Design review of a nanobody against a Crp/Fnr family regulator

The target is a bacterial transcriptional regulator of the Crp/Fnr family.

Target sequence: MEKINQEESNCIDKVPVFNNLTYDEMSEIAMITSHREYQKYETIYLAGEESQRLYVVNSGKVKITRISESGKEQIIRVLEPGDFMGELSLFVPSPLESNAQTLEKTSVCIIEGNKLNQIIKKHPDIAIKILEEISTRLNDAENLIESLGLQDVEQRVANILLELSEGNNKINLKITKRDLASYIGVSRETLSRRLTDLQNKGIIEQEGQRKICILHREKLEDIAKLKV

Starting nanobody, numbered sequentially along the chain: EVQLVESGGGLVQPGGSLTLSCAASGFTFSRYHMAWYRQAPGKKRELVAGIGADGSPLYMDSVKGRFTISRDNAKNSVYLQMNSLRAEDTAVYYCAAIESRYGDDFYFRFYWGQGTLVTVSS

All structures and outcomes here are computed predictions rather than measurements, and real binding may differ.

The first mutant, H33Q/F110N, is predicted to bind far worse than the starting design, which serves as the reference. In the reference, His33 in CDR1 rests against the target's helical Ser27 and Met31, while Phe110 in CDR3 covers target Ala30 and Met31. The mutant cannot be placed confidently on the target. Replacing both rings with amides probably leaves Met31 poorly covered.

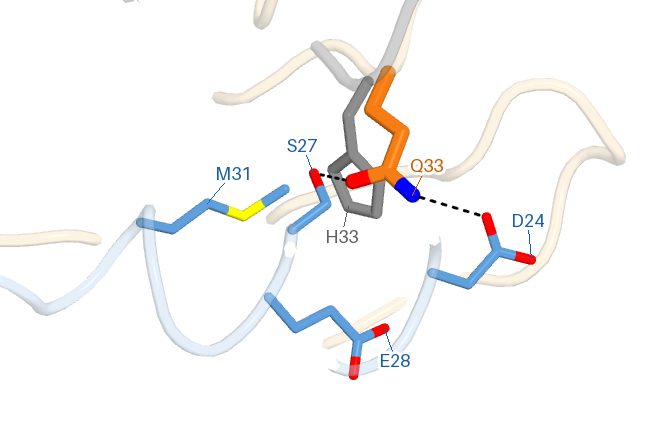
H33Q beside target Asp24, Ser27, Glu28 and Met31, with the old side chain gray, the new one orange and target residues blue. Each close-up shows one of several predicted models, with close polar atoms joined by dashes; a bond that most other predictions lack is treated as absent in the text.

Predicted affinity also decreases sharply with H33A/A35Y/F110Q. The same rings are removed, and Ala35 in CDR1, which only grazes target Met31, becomes a bulky tyrosine. No reliable complex emerges, and either lost packing or new crowding could be responsible.

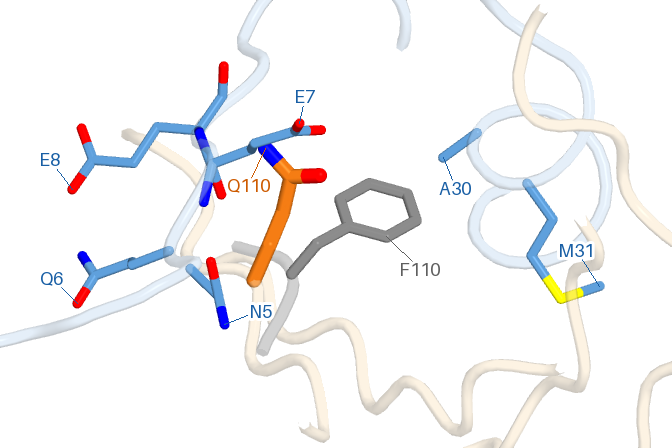
F110Q overlaid on the reference pose, near target Glu7, Ala30 and Met31.

F108Q/Y111S is expected to be a much weaker binder. In the reference CDR3, Phe108 lies across target Met26, Ser27 and Ala30, and Tyr111 leans on target Gln6. Smaller polar side chains plausibly cannot replace those broad aromatic faces, although the mutant's position is too uncertain to show this.

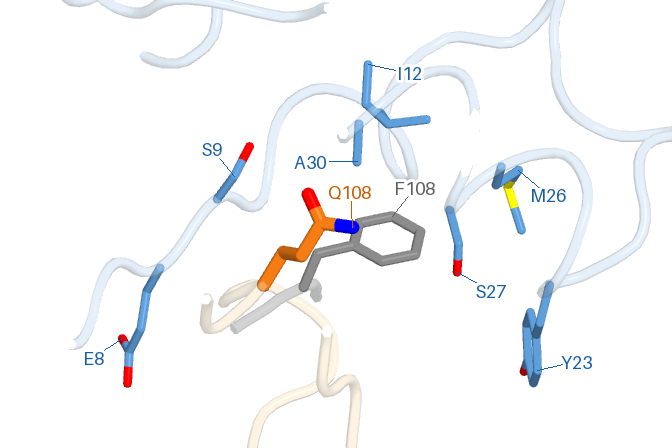
F108Q overlaid on the reference pose, near target Met26, Ser27 and Ala30.

L58I/Y107Q is predicted to diminish binding greatly. Leu58 in CDR2 fits against target Glu28 and Ile119, whereas Tyr107 in CDR3 only brushes target Asn10 and Asp13. Isoleucine is just as hydrophobic but branches closer to the backbone, which may spoil the fit. Without a dependable pose, and with the tyrosine also gone, that remains a guess.

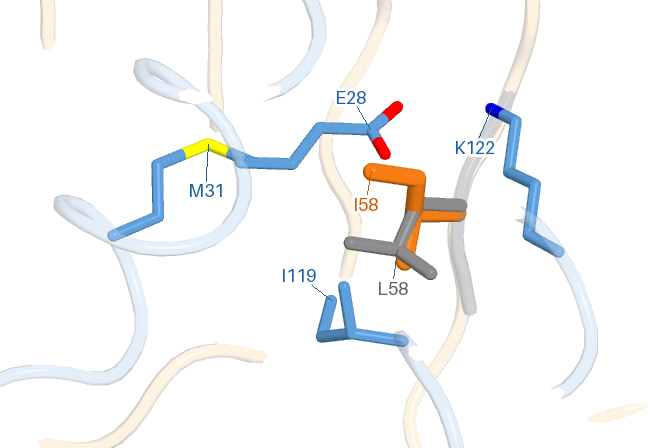
L58I overlaid on the reference pose, among target Glu28, Met31, Ile119 and Lys122.

For P57D/F108T, predicted affinity is far lower. Pro57 in CDR2 hydrogen bonds through its backbone to target Lys122. Aspartate could keep that bond but lacks proline's rigidity, and threonine is probably too short to span the target helix as Phe108 does. The mutant has no well-defined binding position.

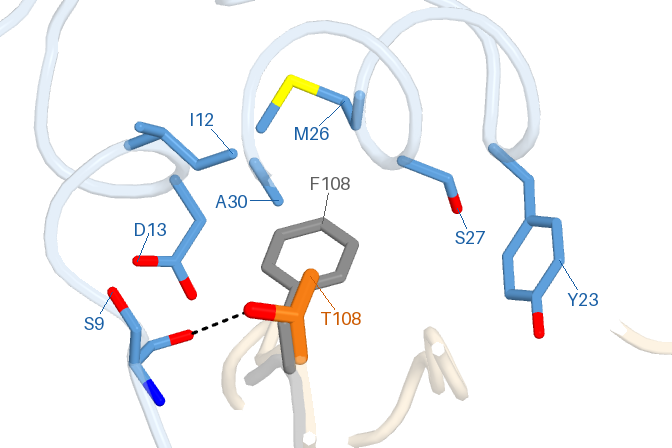
F108T with target Tyr23, Met26, Ser27 and Ala30.

The CDR3 mutant G103Y/F108H/F110D is predicted to bind much worse. Gly103 has no lasting contact to lose, but both phenylalanines pack around target Ala30. Burying an aspartate against target Ala30 and Met31 would be costly, which may help explain why no convincing complex forms.

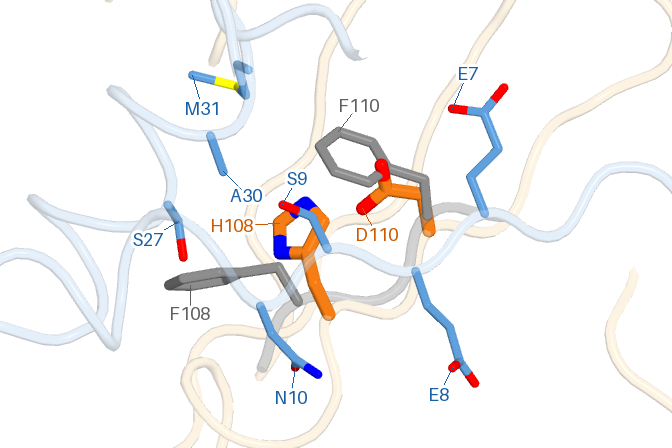
F108H/F110D overlaid on the reference pose, near target Glu7, Ser27, Ala30 and Met31.

With S56F/S100I, predicted affinity decreases, though less steeply than for the earlier mutants. Ser56 in CDR2 hydrogen bonds to target Lys122, and Ser100 in CDR3 just reaches target Tyr23. Phenylalanine has no hydroxyl to offer the lysine, a possible cost, but the uncertain pose leaves the effect of each swap unresolved.

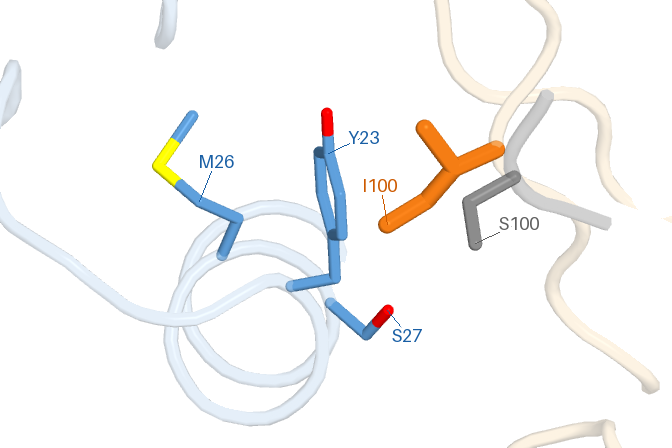
S100I beside target Tyr23, Met26 and Ser27.

S56L/R109Q is expected to be a far weaker binder. It again removes the hydroxyl that meets target Lys122, and it neutralizes Arg109 in CDR3, which rests on target Glu7. A positive charge may be useful beside this acidic loop, but the mutant yields no trustworthy contacts to check.

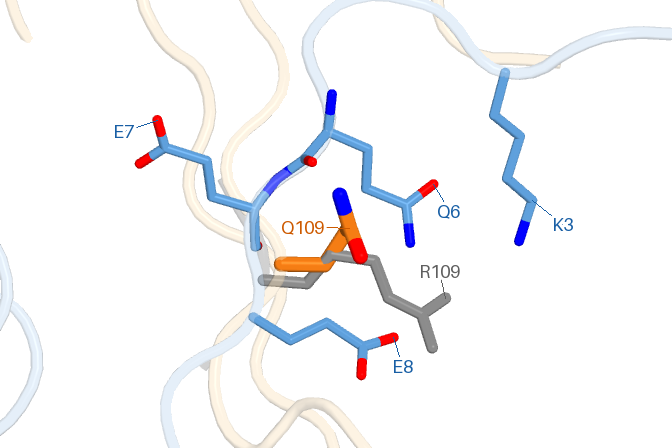
R109Q overlaid on the reference pose, near target Lys3, Gln6, Glu7 and Glu8.

Predicted affinity is much lower for S56Y/Y111M. Tyrosine keeps a hydroxyl at binder position 56 but holds it much farther out, perhaps overshooting target Lys122. Methionine meanwhile replaces the flat ring that meets target Gln6. Where either new side chain would settle is unclear.

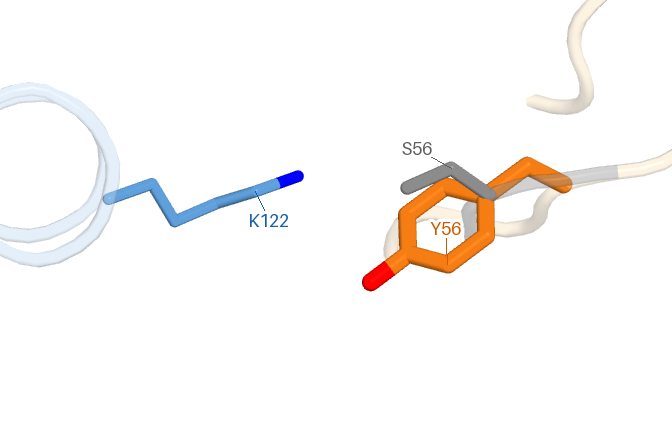
S56Y beside target Lys122.

L58I/R109Y is predicted to bind far worse. It alters the binder's packing on target Glu28 and Ile119 and removes the charge beside target Glu7, leaving no reliable pose. Both mutants containing L58I fare badly, which casts suspicion on that swap without isolating it.

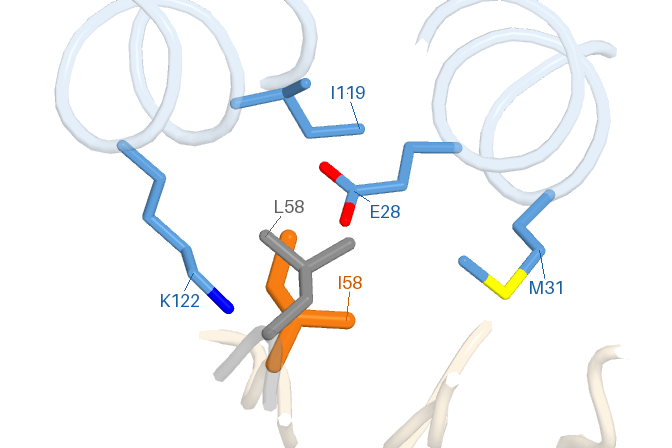
L58I among target Glu28, Met31, Ile119 and Lys122.

P57D/L58R/F110Y is predicted to diminish binding severely. Arginine would put a positive charge where Leu58 meets the target's hydrophobic Ile119, close to target Lys122. Tyr110 would bring a hydroxyl toward target Ala30 and Met31, and losing the proline may loosen CDR2. Any of these could explain the lack of a settled complex.

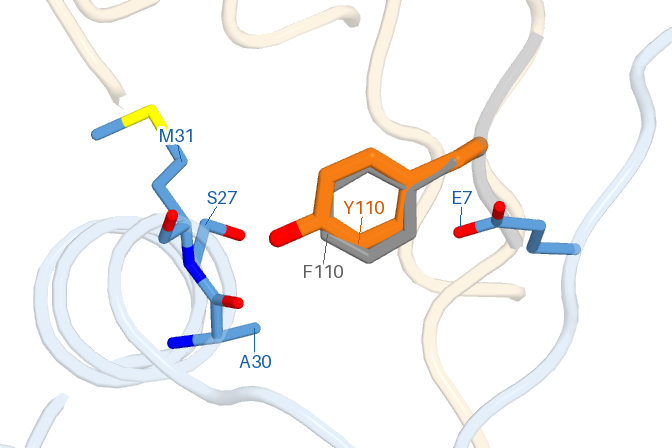
F110Y overlaid on the reference pose, near target Glu7, Ser27, Ala30 and Met31.

For G50S/Y111T, predicted affinity decreases greatly. Gly50 in CDR2 lies just within reach of target Met31, so even a serine might crowd it, and threonine offers target Gln6 less surface than Tyr111 does. The mutant's placement is again too doubtful to confirm either idea.

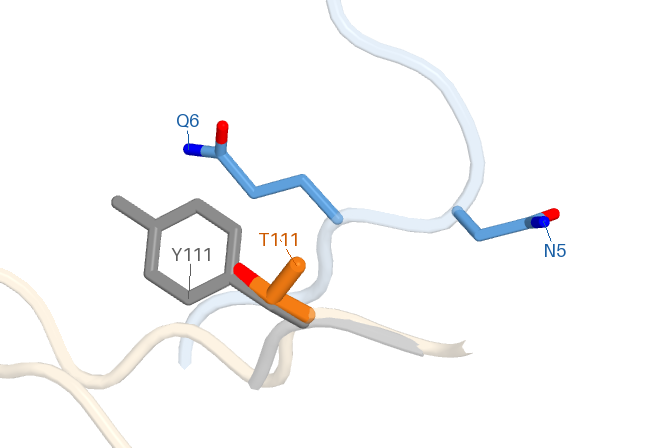
Y111T overlaid on the reference pose, beside target Asn5 and Gln6.

F108Y/F110G is expected to be a much weaker binder. Binder position 108 keeps its ring, but glycine strips away the side chain covering target Ala30 and Met31. Its flexibility may also undermine the backbone hydrogen bond from position 110 to target Glu7. No clear pose results, and the starting design remains the reference.

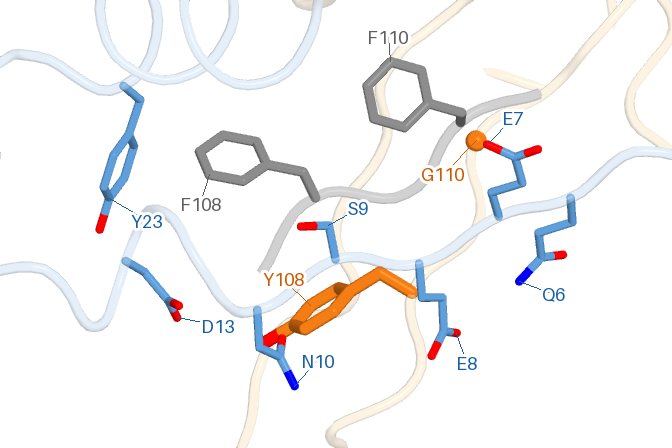
F108Y/F110G overlaid on the reference pose, near target Gln6 through Asn10, Asp13 and Tyr23.

H33D/G52L is predicted to boost binding. Asp33 trades the histidine's packing on target Ser27 and Met31 for a hydrogen bond to Ser27. In CDR2, where Gly52 makes no consistent contact, Leu52 reaches target Asp24 and Glu28. Elsewhere, the binder's Tyr107 gains packing against target Glu8.

The new bond and added surface apparently outweigh any repulsion between Asp33 and the nearby target Asp24, though neither swap can be credited alone. Both carry forward in the new reference.

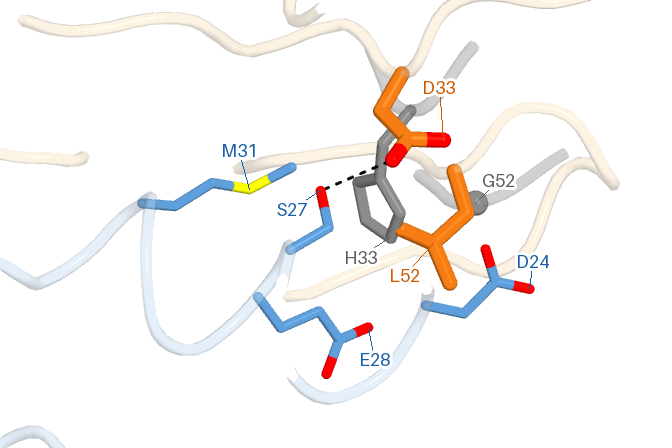
H33D/G52L with target Asp24, Ser27, Glu28 and Met31.

Against this reference, L58R/Y111N is predicted to bind far worse. Leu58 now touches target Lys122 as well as Glu28 and Ile119, and Tyr111 still meets target Gln6. Arginine might in principle pair with the glutamate, but neither mutant carrying it gives a credible complex. The neighboring isoleucine and lysine may make the site unsuitable, and the loss of Tyr111 may contribute.

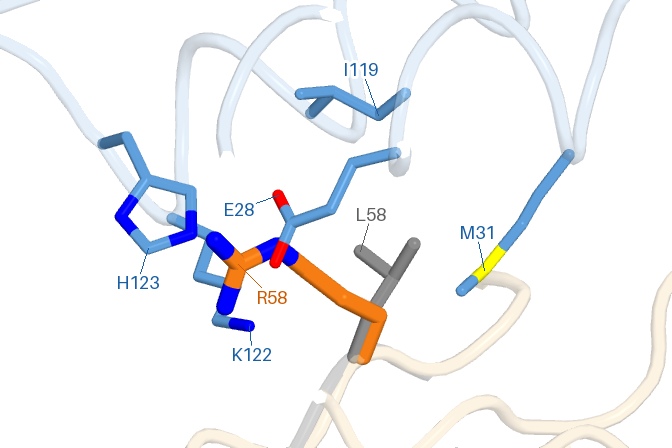
L58R overlaid on the reference pose, near target Glu28, Ile119, Lys122 and His123.

Predicted affinity increases with S100L/D105G. Neither CDR3 position has a steady contact in the reference. Leu100 now lies against the ring of target Tyr23, a suitable partner for a nonpolar side chain, and Gly105 lightly touches target Asp13. Removing a negative charge may let the loop approach that aspartate, or glycine may simply ease its turn. The pair is kept, and this mutant becomes the reference.

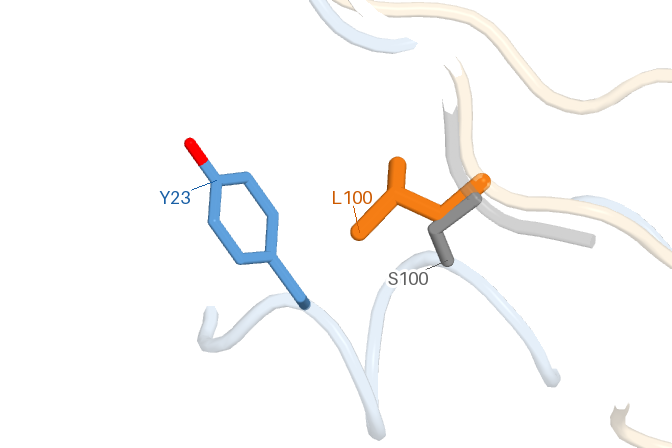
S100L beside target Tyr23.

R31E/L100V/F108Y is predicted to bind better than that reference, and all three swaps are kept. Tyr108 retains the backbone hydrogen bond to target Ser9 that Phe108 makes in the reference, and adds hydrogen bonds to target Ser9 and His35. Its packing shifts from target Met26, Ser27 and Ala30 to Ser9, Ile12, Ala30 and His35. The shorter Val100 gives up target Tyr23 and only skims Ser27, while position 31 in CDR1 has no stable contact before or after.

Elsewhere, the salt bridge to target Glu8 passes from the binder's Arg109 to Arg101. Binder Met60 gains packing on target Lys115, and binder Phe106 on target Ser27. The contacts suggest Tyr108 as a source of the gain, although it is never tested alone. The same swap appears in F108Y/F110G, so that earlier loss more likely reflects the glycine or the different background.

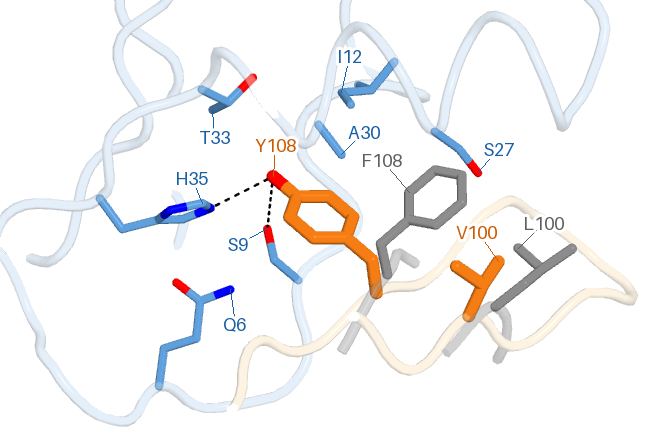
F108Y/L100V with target Ser9, Ile12, Ser27, Ala30 and His35.

This last mutant is the best design overall. It carries R31E/H33D/G52L/S100V/D105G/F108Y, its interface is modelled with confidence, and its predicted affinity is far higher than that of the starting design.

Final sequence: EVQLVESGGGLVQPGGSLTLSCAASGFTFSEYDMAWYRQAPGKKRELVAGILADGSPLYMDSVKGRFTISRDNAKNSVYLQMNSLRAEDTAVYYCAAIEVRYGDGFYYRFYWGQGTLVTVSS

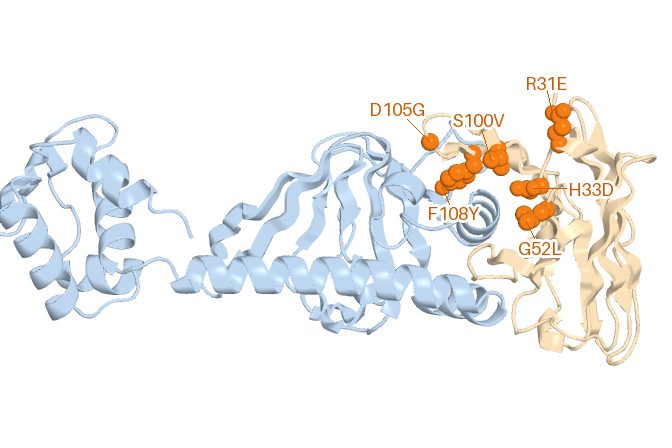
The final complex, with the target pale blue, the binder pale orange and side chains that differ from the start as orange spheres.

The predictions favor a binder that covers the target helix from Tyr23 to Ile32 with mostly aromatic and aliphatic side chains. Binder Tyr102 and Phe106 meet target Tyr23, Tyr108 and Phe110 meet target Ala30, Leu47 and Ile98 meet target Met31, and Leu52 meets target Asp24. The binder's nonpolar Leu58 and Met60 extend this surface to the target's helical stretch from Lys115 to Lys122.

Polar groups are favored where they have a partner. Binder Asp33 bonds to target Ser27, Tyr37 to the backbone of target Met31, and Tyr108 to target Ser9 and His35. Salt bridges join binder Arg101 to target Glu8 and binder Asp61 to target Lys121.

The predictions disfavor mutants that put a nonaromatic residue or histidine at binder position 108, or that replace Phe110 or Leu58, even conservatively. Mutants changing Ser56, Pro57, Arg109 or Tyr111 also all lose ground, although each of these warnings rests on combined swaps. Every predicted gain includes a swap at a position with no steady contact, so the favored course is to preserve the existing nonpolar packing and build outward from its edges.